# Mutating a nanobody against a Crinkler effector domain protein

The target is a Crinkler effector protein N-terminal domain-containing protein from Rhizophagus irregularis.

Target sequence: MQITLKCFVLGENLSNSFKVKIDTGDTVLDLKKLIFEKKKNDITSKYPSELKLWKVDIGKDDEEKRKILRNQSRYTSELEGTELSPDESISKSWHSTGNRQPKENSIHVIVRGKLD

Starting nanobody, numbered sequentially: QVQLQESGGGLVMTGGSLRLSCAVSGRTSDVSGVAWFRQAPGKEREFVSGMSVFLGRTYSADSVKDRFTISRDKTKNTVYLQMNSLKPEDTAVYYCAAGTELSSRPSRRPSEYDYWGQGTQVTVSS

The predicted pose of the binder on its target:
Amino acid sequence: MQITLKCFVLGENLSNSFKVKIDTGDTVLDLKKLIFEKKKNDITSKYPSELKLWKVDIGKDDEEKRKILRNQSRYTSELEGTELSPDESISKSWHSTGNRQPKENSIHVIVRGKLD
Amino acid sequence: QVQLQESGGGLVMTGGSLRLSCAVSGRTSDVSGVAWFRQAPGKEREFVSGMSVFLGRTYSADSVKDRFTISRDKTKNTVYLQMNSLKPEDTAVYYCAAGTELSSRPSRRPSEYDYWGQGTQVTVSS
Repeated sequence: MQITLKCFVLGENLSNSFKVKIDTGDTVLDLKKLIFEKKKNDITSKYPSELKLWKVDIGKDDEEKRKILRNQSRYTSELEGTELSPDESISKSWHSTGNRQPKENSIHVIVRGKLD
Repeated sequence: QVQLQESGGGLVMTGGSLRLSCAVSGRTSDVSGVAWFRQAPGKEREFVSGMSVFLGRTYSADSVKDRFTISRDKTKNTVYLQMNSLKPEDTAVYYCAAGTELSSRPSRRPSEYDYWGQGTQVTVSS
């Protein structure tokens, strides 16, 4: 079943967050491919596999985490995310129904390209 | 903007074949999905076959999945619909549609497609 994930690339403006529709049976690598095709002209990564993704749940009213996203271009543990492995199913992290659904108005995925 | 131009329609006998083409031009990098829809007189536009461009995945309606194949020529920005074993009930105007919503599979709903071609008539005679 399809779900919608809101993705944010570290170092961009929060207004550049974007949505991806993905099947819960798809893999994190499939998600990386979709993100890469959307953002390849905005990041220096040459391949989808170079992206790092974290599962987060950063609500619209979470001022502390949103402040981190505005001010930092690197992932920090204060975002309380879990890094996603490319071979795992999307269903390990999210479901289409129940309390494991992506919450509305949240950022669900943090993206970092291959930059140091 | 994105422009779509269908071609390849016409009159064909039952059991025959046609290949429809959809030339995609303009901001082609924004296109994440392409689909074929069809509309018979007095009926609503219905999904035929679609493609997730970025993942290369294809889906077809159950009524055509054994007979119709969607494909893409990466070098020409052209999407095809190969229609085999045509039946009179396949008679319709066929439309190509393109969407910019980032998705792992093509939508079956016409409202989720932002750009449409003018349509090409396919008529299957007995």

Every structure and binding effect described here is a computed prediction, not a measurement.

## L102V

Q: What does L102V do in the binder's CDR3?

A: It outperforms the starting design in silico and becomes the template for the next step. Valine gives up leucine's contact with target Phe18 but keeps the packing against Val20, Leu34 and Lys38 and the backbone hydrogen bond to Lys21. Binder Phe54 now also reaches target Lys38, so the shorter side chain may let the loops settle more closely.

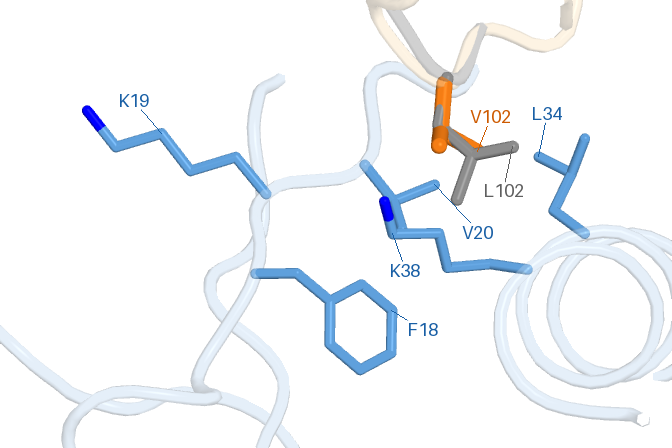
L102V near target Phe18, Val20, Leu34 and Lys38, with the old side chain gray, the new one orange and target residues blue. Only one of the repeated predictions is pictured each time, with dashes for its possible hydrogen bonds; the text counts only contacts that most of the models share.

## S32L

Q: How does S32L in CDR1 fare?

A: It ranks far worse, and the template stays. Ser32 has no steady target contact, and with leucine the complex cannot be placed reliably. Crowding is possible, but the contacts give no explanation.

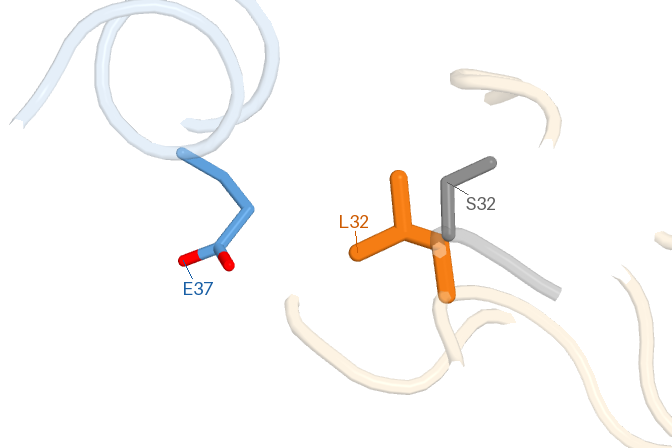
S32L beside target Glu37.

## E101I+V102A+R105G

Q: What follows from E101I+V102A+R105G in CDR3?

A: Predicted affinity is much lower, so the mutations are dropped. Ile101 still lies against target Lys21 but cannot form glutamate's salt bridge. Ala102 no longer reaches target Leu34 or Lys38, and Gly105 loses the salt bridge to Asp23. Any of these losses could contribute.

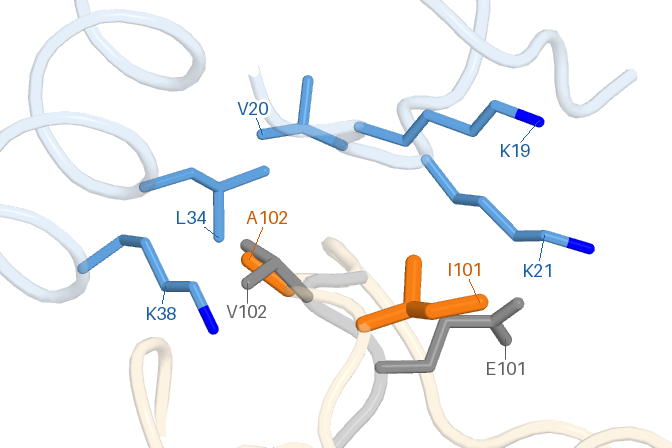
V102A and E101I with target Val20, Lys21, Leu34 and Lys38.

## S104P+E112N

Q: How does CDR3 respond to S104P+E112N?

A: The pair is far inferior by the score and is discarded. No dependable pose emerges. Ser104 shares a backbone hydrogen bond with target Lys21 and also bonds to Asp23 and Asp26, whereas proline has neither an amide hydrogen nor a hydroxyl to offer. Neutral Asn112 cannot replace glutamate's salt bridge to target Lys21.

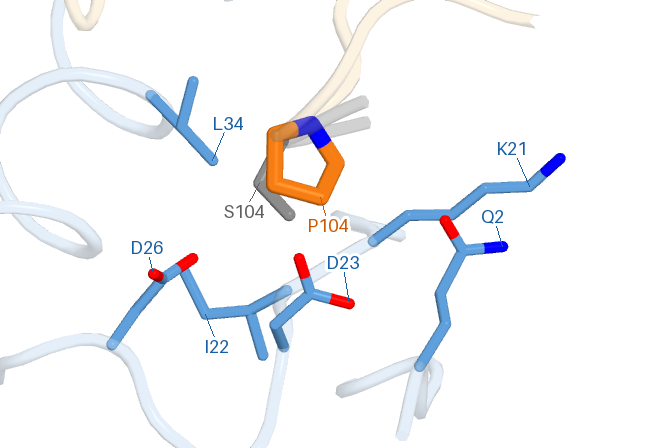
S104P among target Lys21, Ile22, Asp23 and Asp26.

## F54Y+S104A+R105S

Q: What about F54Y+S104A+R105S, spanning CDR2 and CDR3?

A: Predicted affinity is about the same, and the template is retained. Tyr54 covers target Leu34, Glu37 and Lys38 as phenylalanine does. Ala104 keeps the backbone bond to target Lys21 and the contact with Ile22. The bonds from binder positions 104 and 105 to target Asp23 and Asp26 vanish, suggesting that they are dispensable here.

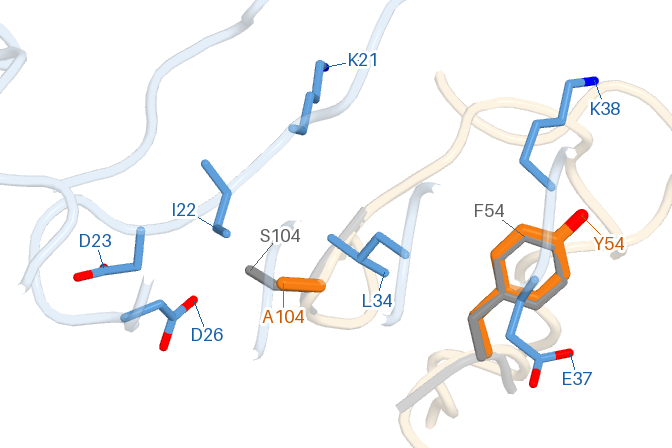
S104A and F54Y with target Lys21, Ile22, Asp26, Leu34 and Glu37.

## S104G

Q: What happens with S104G alone?

A: The design ranks about level with the template, which stays. Of serine's contacts, glycine keeps only the backbone hydrogen bond to target Lys21. This position therefore seems to work mainly through its main chain.

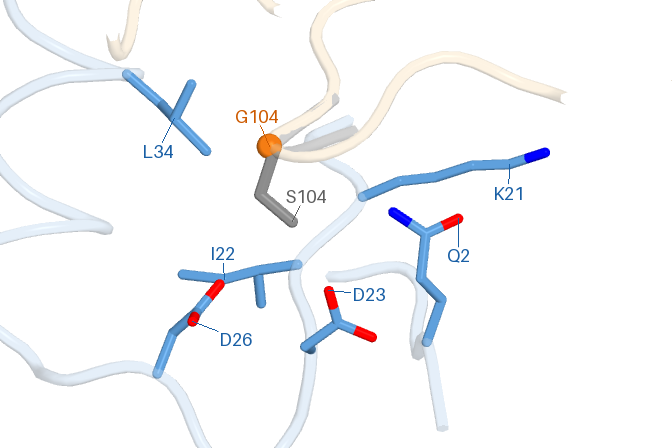
S104G near target Lys21, Ile22, Asp23 and Asp26.

## L55Y+E101M+S104V

Q: Where does L55Y+E101M+S104V lead?

A: It underperforms badly in silico and is set aside. The binding position becomes uncertain. Tyrosine is bulkier than Leu55, which rests on target Lys33 and Leu34, and methionine lacks the charge that pairs Glu101 with target Lys21. Branched Val104 may also crowd serine's site, but these effects cannot be separated.

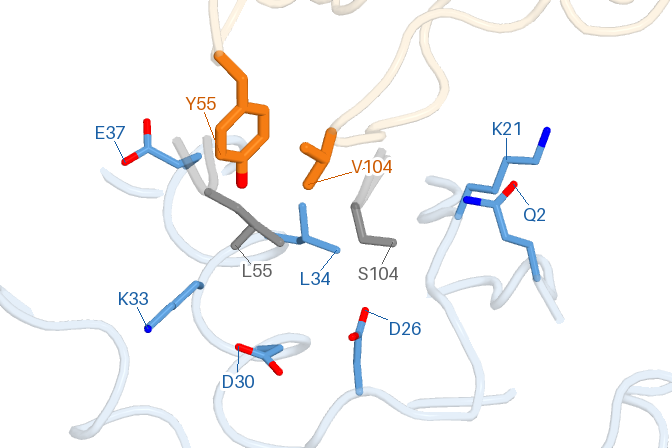
S104V and L55Y with target Lys21, Asp26, Lys33 and Leu34.

## V102W+R105N

Q: What is the effect of V102W+R105N?

A: The pair ranks far worse and is not kept. There is no trustworthy pose to inspect. Tryptophan may be too large for valine's place against target Val20, Leu34 and Lys38. Asn105 removes the charge facing target Asp23, though step 5 tolerated that loss.

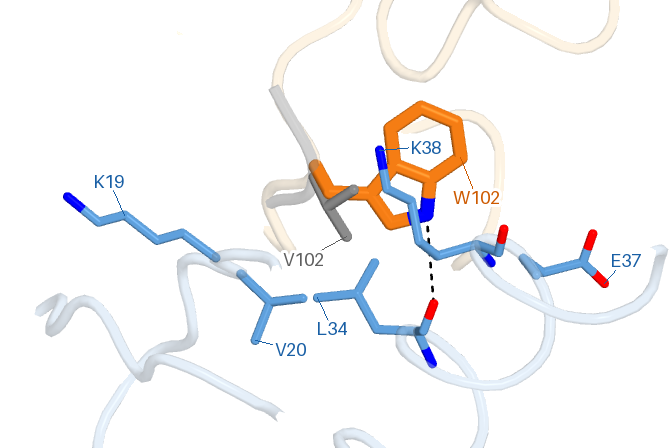
V102W beside target Val20, Leu34 and Lys38.

## S103R+R105N

Q: And S103R+R105N?

A: The modelled interaction gets stronger, making this the new template. Arg103 keeps serine's hydrogen bond to target Gln2 and adds packing along Lys21, while Asn105 only grazes Asp23 and Asp26. The new packing may outweigh the like charges now close together: binder Arg103 with target Lys21, and binder Lys74 with target Lys40. Since Asn105 is tolerated here, tryptophan is the likelier problem in step 8.

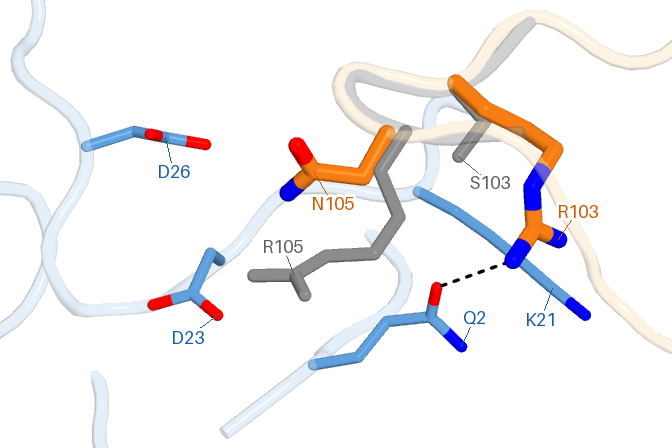
S103R and R105N with target Gln2, Lys21, Asp23 and Asp26.

## S32L+S52I+F54G

Q: What does S32L+S52I+F54G do to CDR1 and CDR2?

A: It is superior by the score, and all three mutations enter the template. Leu32 lies against target Glu37 and Lys38, which Phe54 used to cover. Ile52 brushes target Leu34, and Gly54 makes only faint contact. Binder Ser29 gains a hydrogen bond to target Asn41, while binder Val53 and Leu55 gain packing on target Glu37 and Asp30, respectively.

Removing the ring may make room for Leu32, which would explain the contrast with step 2, although no mutation can be credited alone.

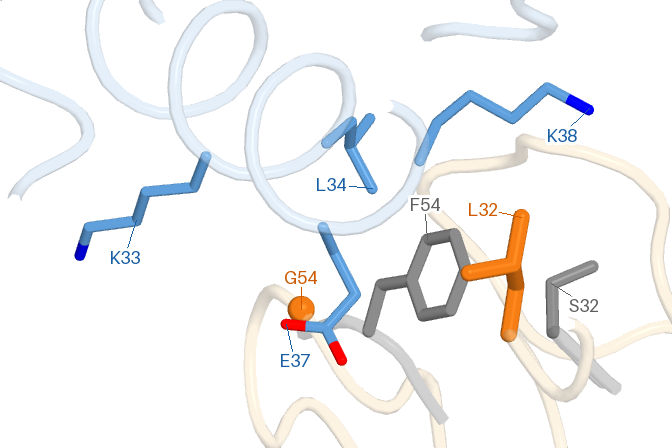
F54G and S32L along target Lys33, Leu34, Glu37 and Lys38.

## L55A+R57Y

Q: How does CDR2 take L55A+R57Y?

A: Predicted affinity is far lower, and the template stands. The complex has no reliable pose. Alanine offers little of Leu55's surface to target Asp30, Lys33 and Leu34, and tyrosine cannot reproduce Arg57's salt bridges to target Asp26 and Asp30.

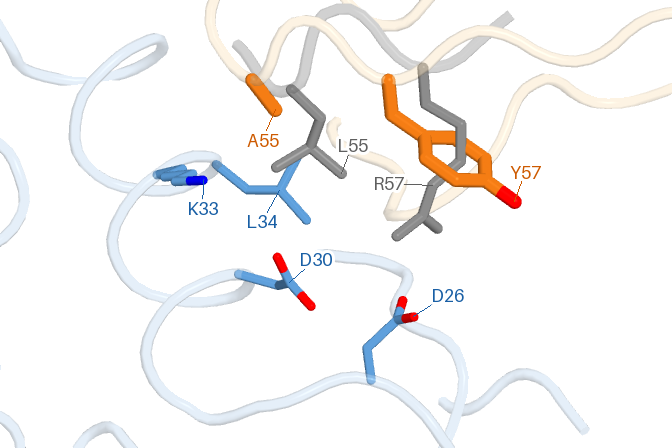
L55A and R57Y facing target Asp26, Asp30, Lys33 and Leu34.

## L32H+G54H+R57K

Q: What comes of L32H+G54H+R57K?

A: The modelled interaction gets much weaker, so the set is dropped. His54 hydrogen-bonds to target Glu37, but His32 retains only Lys38, and Lys57 pairs with Asp26 without Asp30. The contacts that binder Ser29, Val53 and Leu55 gained in step 10 disappear. The histidine rings may disturb that arrangement, and lysine's single amino group may bridge aspartates less well than arginine's broad tip.

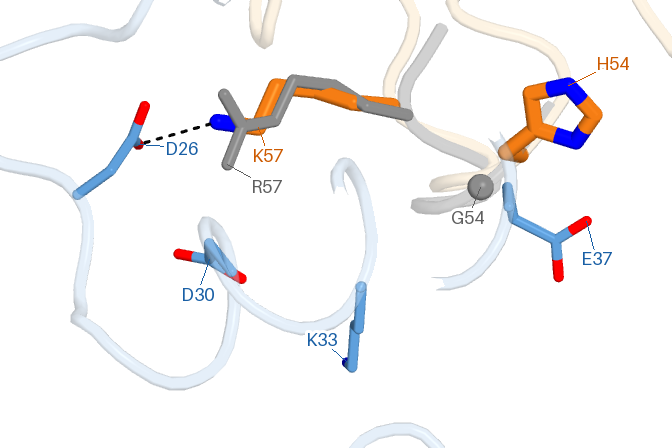
R57K and G54H with target Asp26, Asp30, Lys33 and Glu37.

## I52Q+R57K+S104V

Q: How does I52Q+R57K+S104V compare?

A: It is far inferior by the score, leaving the template unchanged. Without a credible pose, the cause is unclear. Gln52 brings a polar group near target Leu34, and Lys57 alters the pairing with Asp26 and Asp30. Val104, as in step 7, adds bulk beside the backbone bond to target Lys21.

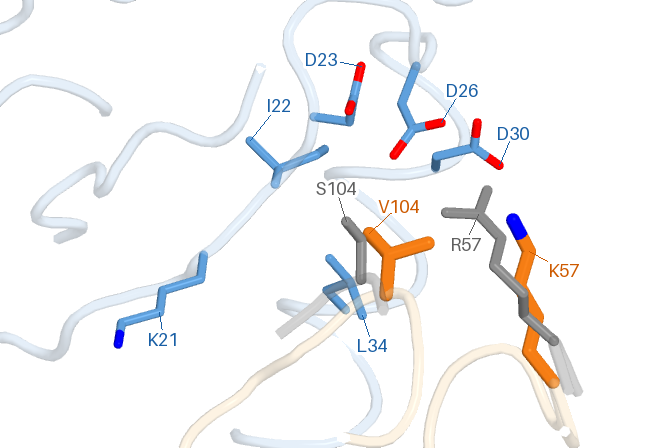
S104V and R57K near target Lys21, Ile22, Asp26 and Asp30.

## V102L+R103S+N105G

Q: What if V102L+R103S+N105G restores two starting residues and puts glycine at 105?

A: The design underperforms the template by a wide margin in silico and is discarded. Leu102 regains target Phe18, Ser103 bonds to Gln2 but leaves Lys21, and Gly105 just skims Gln2. Further away, binder Ser29 loses target Asn41 and binder Leu32 loses target Glu37. These CDR3 residues thus appear to influence how CDR1 sits.

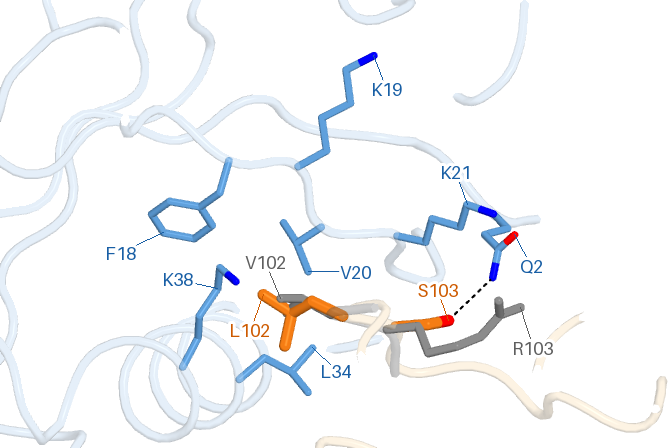
V102L and R103S with target Gln2, Phe18, Val20, Lys21 and Leu34.

## L32S+I52S+S111E

Q: What does L32S+I52S+S111E change?

A: It ranks worse and is not carried forward. Ser32 gives up leucine's packing, keeping only a slight touch on target Lys38, and binder Ser29 loses target Asn41. Binder position 52 still brushes target Leu34, while 111 has no steady contact before or after. The CDR1 losses are the most plausible cause.

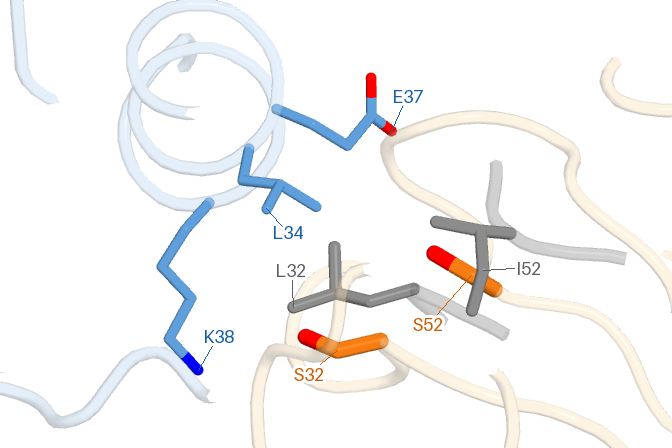
L32S and I52S beside target Leu34, Glu37 and Lys38.

## R57K+S104T

Q: How does R57K+S104T perform?

A: Predicted affinity is much lower, and the template remains. Thr104 preserves serine's hydrogen bonds and adds packing on target Asp26 and Leu34, while Lys57 again misses Asp30. The lost salt bridge is a likely cost, though threonine's extra methyl could also strain the fit.

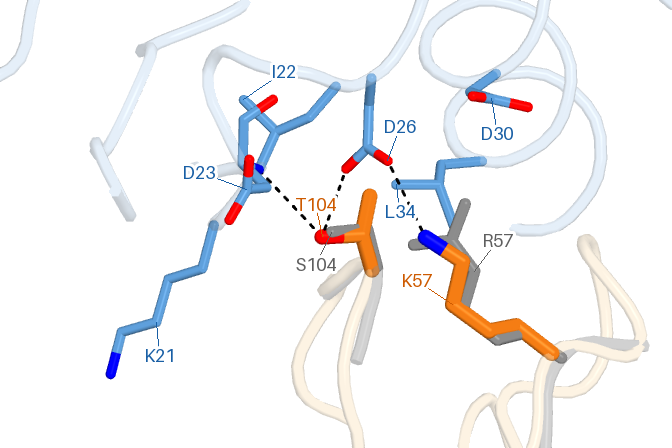
S104T and R57K with target Lys21, Asp23, Asp26, Asp30 and Leu34.

## S29K+R103L+S104P

Q: What results from S29K+R103L+S104P?

A: The modelled interaction gets far weaker, so none of the mutations is kept. Lys29 loses target Asn41, Leu103 moves from Lys21 to Gln2 and Ile22, and Pro104 has no steady contact. Binder Val102 loses target Val20 and its backbone bond to Lys21, and binder Leu32 leaves target Lys38. Proline plausibly breaks the backbone pairing and displaces the loop.

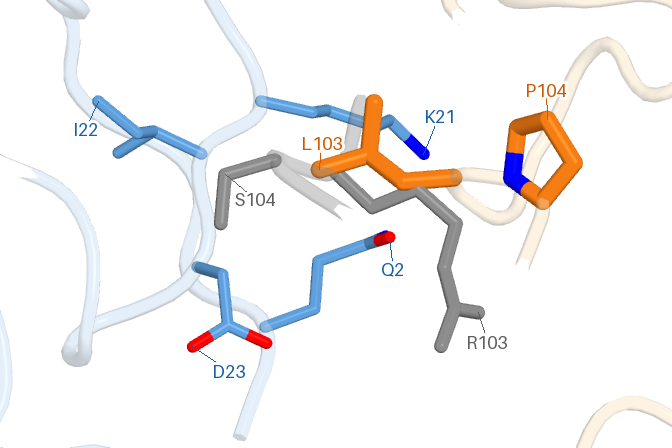
S104P and R103L near target Gln2, Lys21, Ile22 and Asp23, with the old binder laid onto the new pose.

## S29M

Q: What does S29M do by itself?

A: It performs about equally in silico, and Ser29 stays. Methionine trades the hydrogen bond to target Asn41 for a glancing contact, so that bond probably contributes little.

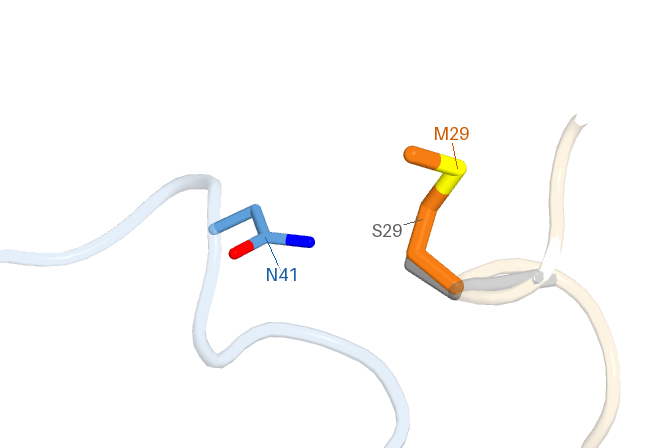
S29M beside target Asn41.

## The resulting design

The best design comes from step 10 and carries S32L+S52I+F54G+L102V+S103R+R105N. It ranks far better than the start, and its interface is predicted with confidence.

Final sequence: QVQLQESGGGLVMTGGSLRLSCAVSGRTSDVLGVAWFRQAPGKEREFVSGMIVGLGRTYSADSVKDRFTISRDKTKNTVYLQMNSLKPEDTAVYYCAAGTEVRSNPSRRPSEYDYWGQGTQVTVSS

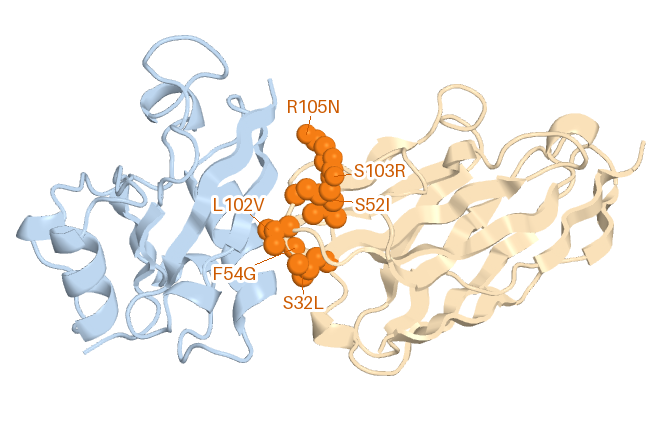
The final complex, with the target pale blue, the binder pale orange and side chains that differ from the start as orange spheres.

## What this target wants from a binder

Along the target's strand, the predictions favor a CDR3 whose positions 102 and 104 form backbone hydrogen bonds with Lys21. Binder position 102 suits a compact hydrophobe, with valine preferred over leucine against target Val20, Leu34 and Lys38. Position 104 suits a small residue: serine, glycine or alanine. Binder Glu101 and Arg103 both pack on target Lys21, with glutamate supplying the opposite charge.

On the target's helical side, the predictions favor binder Arg57 bridging Asp26 and Asp30, and binder Leu55 covering Asp30, Lys33 and Leu34. Binder Leu32 and Val53 meet target Glu37, with Leu32 also reaching Lys38, and this leucine is favored only alongside Ile52 and Gly54. Binder positions 29 and 105 appear more forgiving.

The predictions argue against tryptophan or alanine at binder position 102, proline or branched residues at 104, and replacing Leu55, Arg57 or Glu101, even with lysine for arginine. These warnings all come from combined mutations, so each individual cost remains uncertain.